Designing an antibody Fv against a clostridial DUF3791 domain-containing protein

The starting design is an antibody Fv that sits against a mostly helical surface of its target, a DUF3791 domain-containing protein from Clostridia.

Starting design: VH: EVQLVESGGGLVQPGGSLRLSCAASGFTSNKRNSHWVRQAPGKGLEWVASISPRLGKSYYADSVKGRFTISADTSKNTAYLQMNSLRAEDTAVYYCARDHDDIPPRHLMYYWGQGTLVTVSS VL: DIQMTQSPSSLSASVGDRVTITCRASQSIYDNLAWYQQKPGKAPKLLIYSASSLQSGVPSRFSGSRSGTDFTLTISSLQPEDFATYYCQQYFDDDEIKATFGQGTKVEIK

Target: MINEKEMDFVVYCVENLANYINEDSVKVFDLLDENELIEGYILKFYDILHTQGKVWIVEDLVEQLEKSGCDEYVSK

This is the structural model for those sequences.
């Protein structure tokens, strides 16, 4: 069962990533979920990830998308 | 073997400009953050600027905002610091620094160059 | 902005002494703190990251710890090569990258 803090963190990650890559939050959630990054990364490593700052998190998630083959959101 | 080599320092008059370069070699990724840190004679370390190639964003200390521009040429694995409207208080050794290719802590200044001296004097 | 208050600004010690240097953050940065060593005329060298993780090649006499917003660098038995200036640096970048260094602690021979 995902607790309230973990759910809040997922929302936090999605919203900040969407803002940084200038994309819709629902679309960003779907993109992360399709690449197994919601449960398989963000929630799996919650204890480590939630202690990092916003910029760190966004850079990390972009790197995870790049590793999953989603290069269209890598800068330039 | 990883190396960072700064260049472009020198003597310049107040109001002048200089462009510093930081050539990187031995890295497996050109997407990690680059930083400039300066140290005035006899003083401590002061962060100046950082660039995130992944986010396409640059960040500056308040003391240099509007006068300095950090940039990167990922094809040359080189970072630059364009310094305009130089003042006497900008006199310092300027170090470039870079995150590690593979280690998760980001924005950690893991690699450092040997520094280049900038002197702003009449 | 996150302020890092480092103390003492300098200290004198003898070879073999236990040396303790502290940094205090003005807000929670979790474990996002690094310690650097700098010798005259040289670039800083990373000693410790994530508050307590020892960088590869750094002697085990160096250690770091955190209690809340207070961070400590300890040298358990000072060696001749340890006379240098030490800096802490926070890297908790919430809204933007803004690295902040402590003022530095110069460790001198007594």
């Amino acid at each position: 069962m995902i607790n309230e803090k973990e759910m809040d963190f997922v929302v936090y990650c999605v919203e900040n990533l969407a803002n940084y890559i200038n994309e819709d939050s629902v679309k960003v959630f779907d993109l992360l979920d399709e690449n197994e990054l919601i449960e398989g990364y963000i929630l799996k490593f919650y204890d480590i990830l939630h202690t990092q700052g916003k910029v760190w998190i966004v850079e990390d998630l972009v790197e995870q998308l790049e590793k999953s083959g989603c290069d269209e959101y890598v800068s330039k | 073997e990883v190396q960072l080599v700064e260049s472009g320092g020198g003597l310049v008059q107040p109001g002048g400009s200089l462009r510093l370069s930081c050539a990187a070699s031995g890295f497996t990724s050109n997407k990690r953050n680059s930083h400039w840190v300066r140290q005035a004679p006899g003083k401590g370390l002061e962060w100046v600027a950082s660039i995130s190639p992944r986010l396409g964003k640059s960040y500056y200390a308040d003391s240099v905002k509007g006068r300095f521009t950090i940039s990167a040429d990922t094809s040359k694995n080189t970072a630059y610091l364009q310094m305009n409207s130089l003042r006497a208080e900008d006199t310092a050794v300027y170090y470039c620094a870079r995150d590690h290719d593979d280690i998760p802590p980001r924005h950690l200044m893991y690699y450092w160059g040997q520094g280049t001296l900038v002197t702003v004097s009449s | 902005d996150i302020q890092m208050t480092q103390s003492p600004s300098s200290l004198s010690a003898s070879v073999g002494d236990r040396v303790t240097i502290t940094c205090r953050a003005s807000q929670s940065i979790y474990d996002n703190l690094a310690w650097y060593q700098q010798k005259p005329g040289k670039a800083p060298k990373l000693l410790i990251y994530s508050a307590s993780s020892l960088q590869s090649g750094v002697p085990s006499r160096f250690s770091g710890s955190r209690s809340g917003t207070d961070f400590t660098l300890t040298i358990s038995s000072l060696q001749p090569e340890d006379f240098a200036t030490y800096y802490c640096q926070q890297y908790f970048d919430d809204d933007e990258i803004k690295a902040t260094f402590g003022q530095g602690t110069k460790v001198e021979i007594k």

Binder residues carry H: for the heavy chain or L: for the light chain, and target residues have no prefix. Numbering is sequential along each chain, not by an antibody scheme. Every structure and binding outcome here is computed rather than measured.

The heavy chain meets the acidic E59, D60, E63 and E66 with arginines and hydrogen-bonding side chains, and also rests against Y20, V55 and W56. The light chain covers T51 through V55, partly by backbone hydrogen bonds. Each design is compared with the parent sequence, meaning the best one so far.

1. H:S52, in CDR-H2, hydrogen-bonds to E59. True or false: H:S52D would outperform the parent sequence in binding the target? False, it is predicted to underperform. No reliable pose emerges, but aspartate probably turns a hydrogen bond into repulsion between two negative charges.

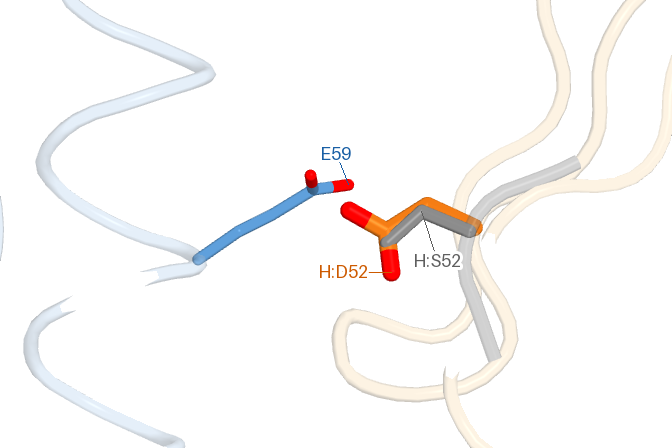
H:S52D is overlaid on the parent pose beside E59, with the old side chain gray, the new one orange and the target residue blue. Throughout, dashed lines are the polar contacts of just the one model drawn; the text follows the consensus of the predictions, so the two can differ.

2. In CDR-H2, H:L55 lies against Y20, V58 and E59, while H:G56 grazes S75. Does H:L55A/H:G56D bind less well than the parent sequence? Yes, it is predicted to bind less well, and its placement is uncertain. Alanine may leave a nonpolar gap, or aspartate may strain the loop or repel the acidic surface. The pair cannot separate these effects.

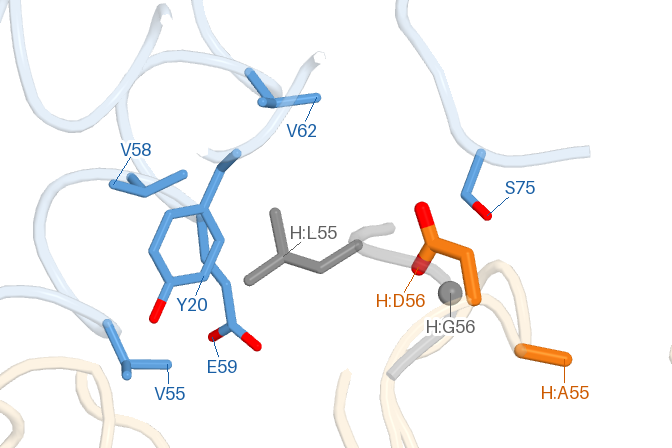
H:L55A/H:G56D is overlaid on the parent pose near Y20, V58, E59 and S75.

3. L:Y30, in CDR-L1, rests on T51. Say we introduce L:Y30G: gain, loss, or no real change in binding? A predicted loss. The complex has no dependable arrangement. Glycine removes the ring that covered T51 and may also loosen the loop.

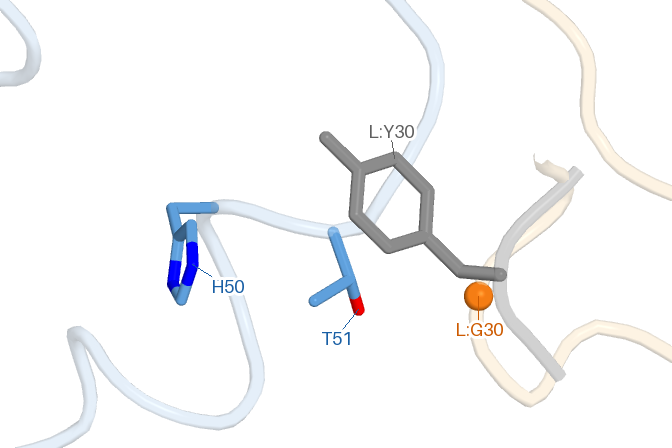
L:Y30G is shown with H50 and T51.

4. H:R54, in CDR-H2, touches E63, forms a salt bridge with E66 and shares a backbone hydrogen bond with S75. What does H:R54L do to affinity? It raises the predicted affinity, and this design becomes the parent sequence. Leucine settles against V62 in place of those contacts, while H:K31 leaves V74. Covering nonpolar V62 may be worth more than the salt bridge, since charged groups pay a price to shed their water.

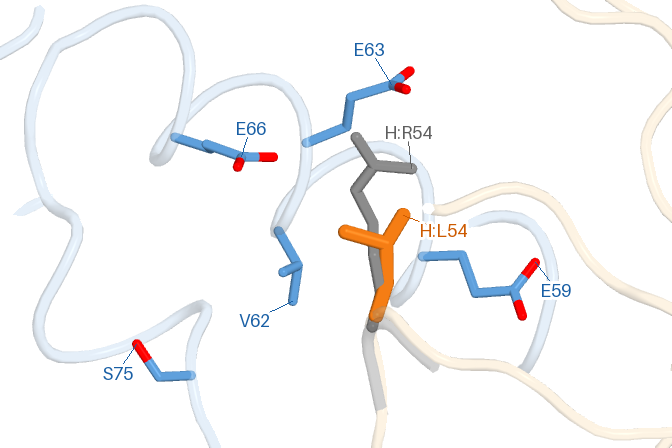
H:R54L is shown with E59, V62, E63, E66 and S75.

5. H:Y59, in CDR-H2, only brushes Y20 and V55, and L:I97, in CDR-L3, leans on V55. What happens to binding with H:Y59D/L:I97T? It is expected to go down. Neither new residue keeps a lasting target contact. L:D94 loses its backbone bond with K54, and L:D95 rearranges against Y20 and K54. Reduced nonpolar cover around V55 is a plausible cause, though either replacement could be responsible.

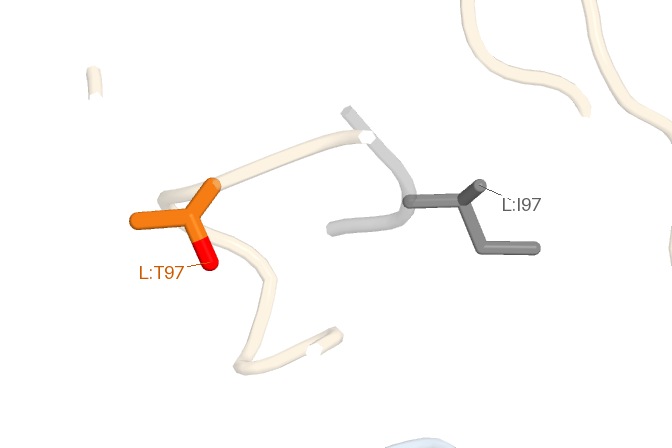
L:I97T is shown with the parent laid onto the new pose and no target residue near enough to draw.

6. In CDR-L1, L:Y30 rests on T51, and L:N32 hydrogen-bonds to the backbone of the same residue. True or false: L:Y30S/L:N32T would outperform the parent sequence? False, it is predicted to bind far less well. No trustworthy pose is found. The shorter side chains may give up both of the loop's holds on T51.

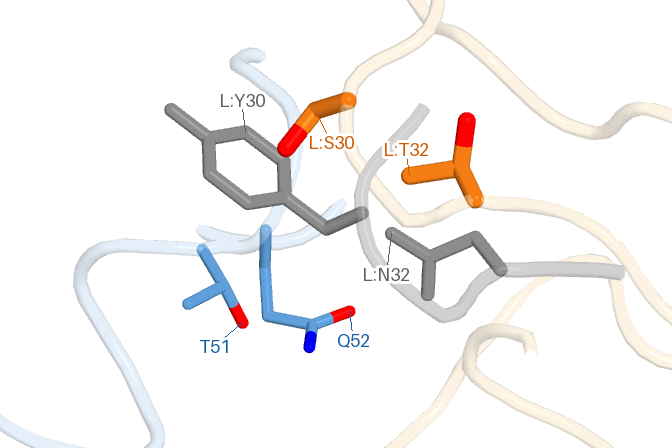
L:Y30S/L:N32T is shown with T51 and Q52.

7. H:S29, in CDR-H1, has no consistent target contact, while L:F92, in CDR-L3, lies against Q52 and G53. Does H:S29Y/L:F92H bind less well than the parent sequence? No, it is predicted to bind better, and both replacements carry forward. H:Y29 reaches E63 and E66 and hydrogen-bonds to the latter. L:H92 stays against Q52 and bonds to the T51 backbone. Elsewhere, H:K31 regains V74, and H:L54 adds E63 and V74. Both new rings combine packing with a hydrogen bond, which may explain the gain, but neither can be credited alone.

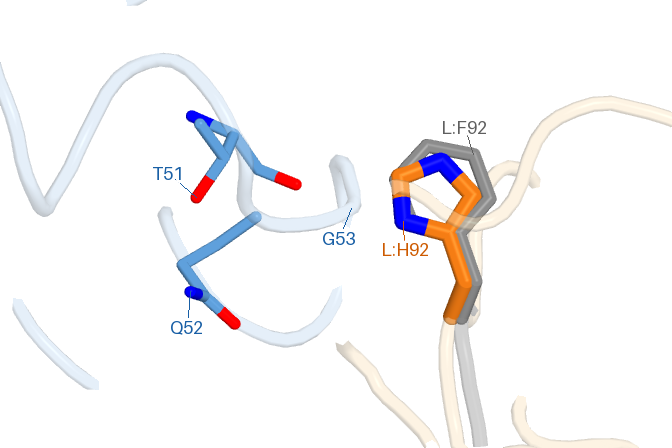
L:F92H is shown with T51, Q52 and G53.

8. H:L54 now nestles among V62, E63 and V74 and shares a backbone bond with S75. Say we introduce H:L54D: gain, loss, or no real change in binding? A large predicted loss. The binder cannot be placed with confidence. Aspartate probably covers the two valines poorly while bringing negative charge close to E63 and E66.

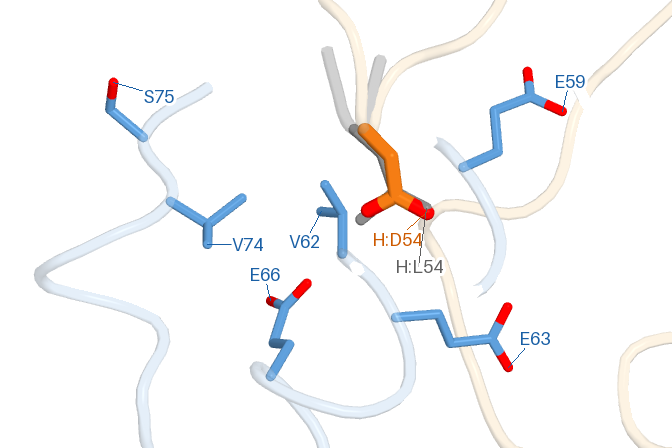
H:L54D is shown with V62, E63, E66, V74 and S75.

9. H:P105, in CDR-H3, makes only glancing contact with W56. What does H:P105L do to affinity? It sharply reduces the predicted affinity. Leucine reaches I48, but the binder shifts. H:N33 and H:S52 lose their hydrogen bonds to E59, while H:K31 trades V74 for a salt bridge with E66. Proline restricts the backbone, so it may matter more for loop shape than for what it touches.

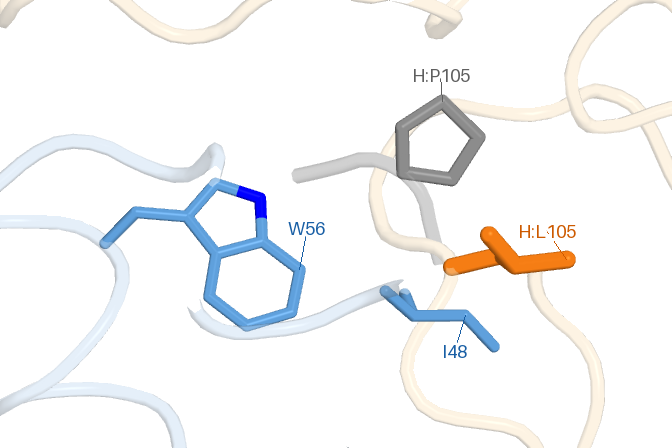
H:P105L is shown with I48 and W56.

10. H:P104, in CDR-H3, skims W56, and L:N32 hydrogen-bonds to Q52 and the T51 backbone. What happens to binding with H:P104S/L:N32L? It is expected to fall. Serine lies against W56 and leucine against Q52, but both hydrogen bonds are gone. Their loss, a more flexible CDR-H3, or both could account for the result.

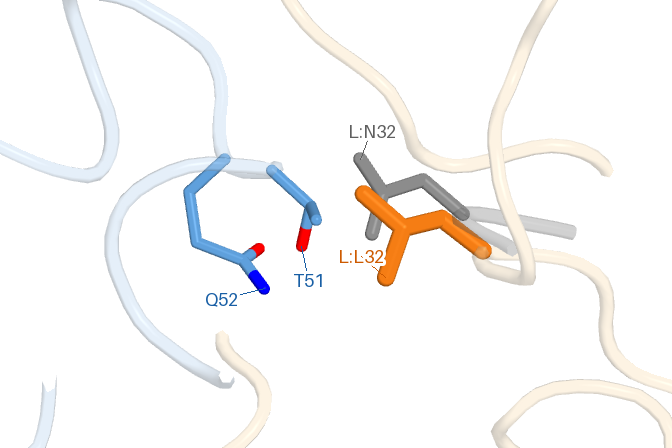
L:N32L is shown with T51 and Q52.

11. H:R32, in CDR-H1, forms a salt bridge with E63. True or false: H:R32G would outperform the parent sequence? False, its predicted binding is far weaker. No clear pose remains. Glycine removes a positive partner for the acidic helix and probably makes the loop less ordered.

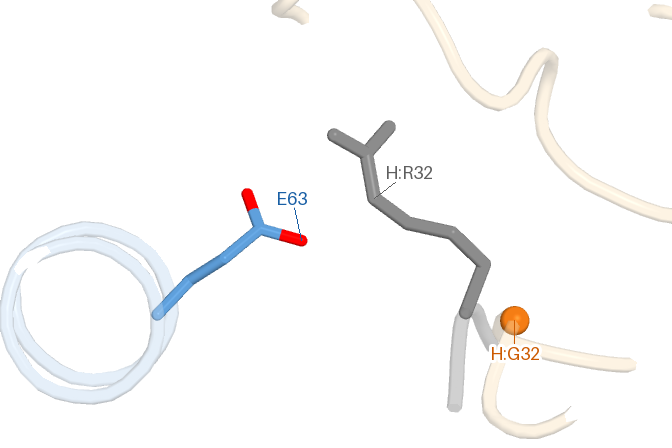
H:R32G is overlaid on the parent pose beside E63.

12. H:L54 contacts V62, E63, V74 and the S75 backbone, while H:L55 touches Y20, V58, E59 and V62. Does H:L54G/H:L55F bind less well than the parent sequence? Yes, much less well in the prediction, with no settled placement. Glycine removes the side chain covering V62 and V74, and a rigid phenylalanine ring may not fit where the second leucine did.

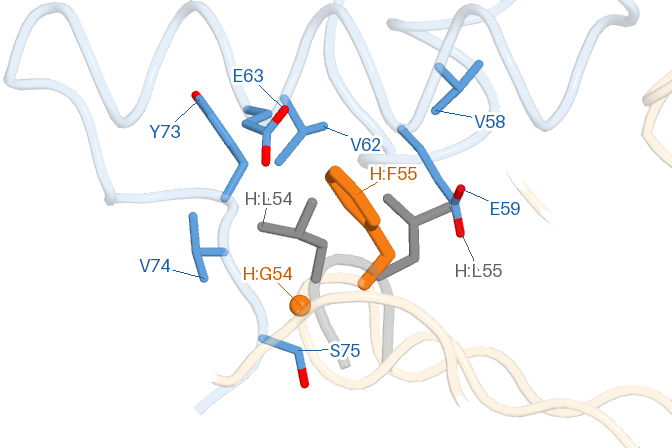
H:L54G/H:L55F is overlaid on the parent pose near V58, E59, V62, E63 and V74.

13. H:Y59 lightly touches Y20 and V55, and L:N32 bonds to Q52 and the T51 backbone. Say we introduce H:Y59E/L:N32Y: gain, loss, or no real change in binding? A large computed loss. H:E59 finds no stable partner, and L:D93 loses a backbone bond with K54, yet L:Y32 still hydrogen-bonds to T51 and Q52. Added negative charge or tyrosine's bulk may contribute, but the contacts do not explain so large a drop.

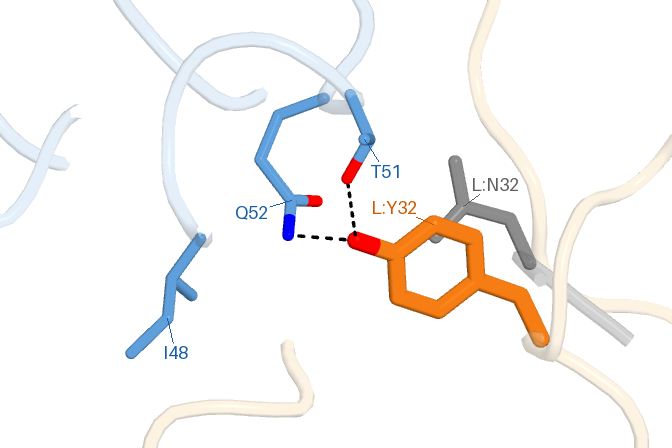
L:N32Y is shown with I48, T51 and Q52.

14. H:L55 sits against Y20, V58, E59 and V62, with H:Y59 at the fringe of Y20 and V55. What does H:L55Y/H:Y59D do to affinity? It greatly reduces the modelled affinity, and the pose is too uncertain to read. Tyrosine may crowd the leucine's site, and aspartate adds negative charge against an already acidic target. Their separate effects are unknown.

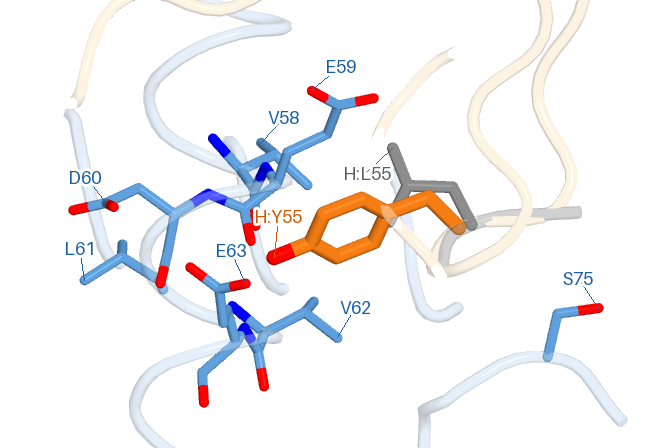
H:L55Y is overlaid on the parent pose near V58, E59, V62 and E63.

15. H:R106, in CDR-H3, lies along W56, E59 and D60 and forms salt bridges with D60 and E63, while H:Y59 grazes Y20 and V55. What happens to binding with H:Y59V/H:R106K? It is predicted to go down. Valine makes no lasting contact, and lysine keeps only W56. H:S52 and H:H107 also lose contacts with E59, and H:K57 leaves Y20. Lysine retains the charge but may not span two acids as arginine's broad tip can, though the valine could share the blame.

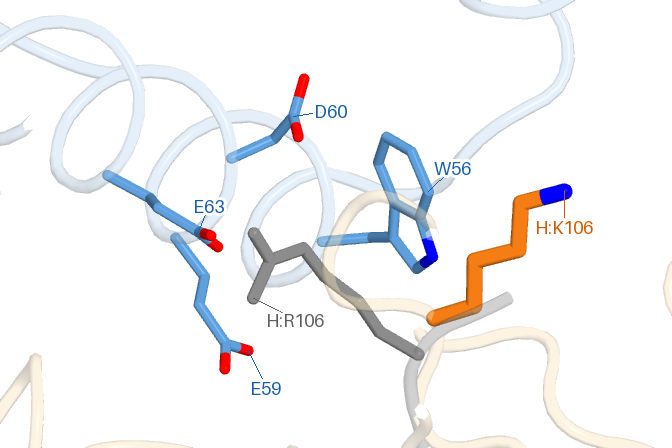
H:R106K is shown with W56, E59, D60 and E63.

16. In CDR-H1, H:K31 touches V74 and bonds to the S75 backbone, while H:N33 hydrogen-bonds to E59. True or false: H:K31R/H:N33R would outperform the parent sequence? True, it is predicted to bind better, and both replacements are kept. H:R31 retains V74 and forms a salt bridge with E66, while H:R33 lies against E59 and forms another there. Among other changes, H:P104 gains F45 and I48, and H:R106 leaves W56. Better charge pairing with the acidic helix is the likely reason, although the altered CDR-H3 contacts may also help.

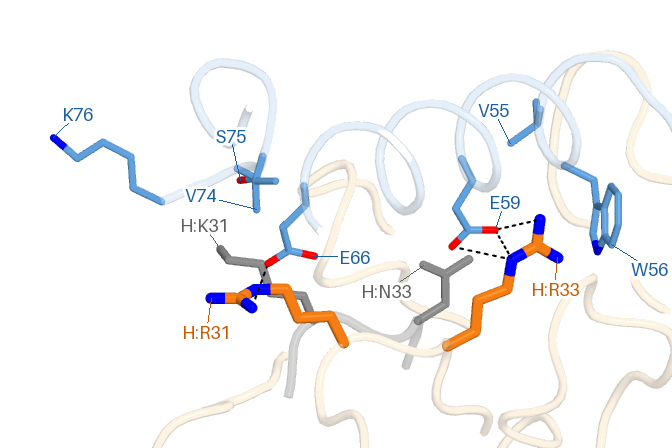
H:K31R/H:N33R is shown with E59, E66, V74 and S75.

Design 16 is the best overall, carrying H:S29Y/H:K31R/H:N33R/H:R54L/L:F92H. It is predicted to bind far better than the starting design, with moderate confidence in the modelled interface.

Final design: VH: EVQLVESGGGLVQPGGSLRLSCAASGFTYNRRRSHWVRQAPGKGLEWVASISPLLGKSYYADSVKGRFTISADTSKNTAYLQMNSLRAEDTAVYYCARDHDDIPPRHLMYYWGQGTLVTVSS VL: DIQMTQSPSSLSASVGDRVTITCRASQSIYDNLAWYQQKPGKAPKLLIYSASSLQSGVPSRFSGSRSGTDFTLTISSLQPEDFATYYCQQYHDDDEIKATFGQGTKVEIK

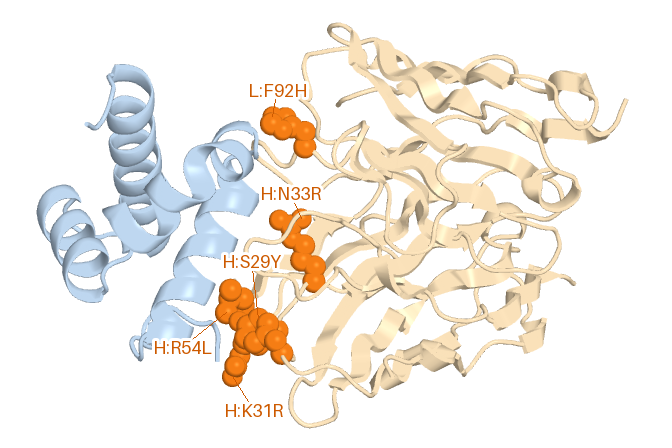
The final complex shows the target in pale blue and the binder in pale orange, with side chains that differ from the start as orange spheres.

The predictions favor a binder that meets the target's acidic helix with positive charge and hydrogen-bond donors. H:R31, H:R32 and H:R33 pair with E66, E63 and E59 respectively, supported by the hydroxyls of H:Y29 and H:S52. Beside them, the surface formed by Y20, V62 and V74 favors medium-sized nonpolar side chains. H:L54 does better than arginine or aspartate, and every design that replaces H:L55 does worse, though always with a second replacement present.

On the light chain, the predictions favor keeping the amide of L:N32 at the T51 backbone, the acid of L:D95 at K54, and the L:D93 backbone and nonpolar L:I97 at V55. L:Y30 is preferred to glycine, although neither it nor L:H92 is among the final design's main contacts. In CDR-H3, H:P105 appears worth keeping, with weaker evidence for H:P104 and H:R106, the latter ending against I48 without its earlier salt bridges.

The predictions disfavor new acidic residues in CDR-H2, glycine in place of a contacting side chain, and replacements that gain one local contact at the cost of the hydrogen bonds around E59.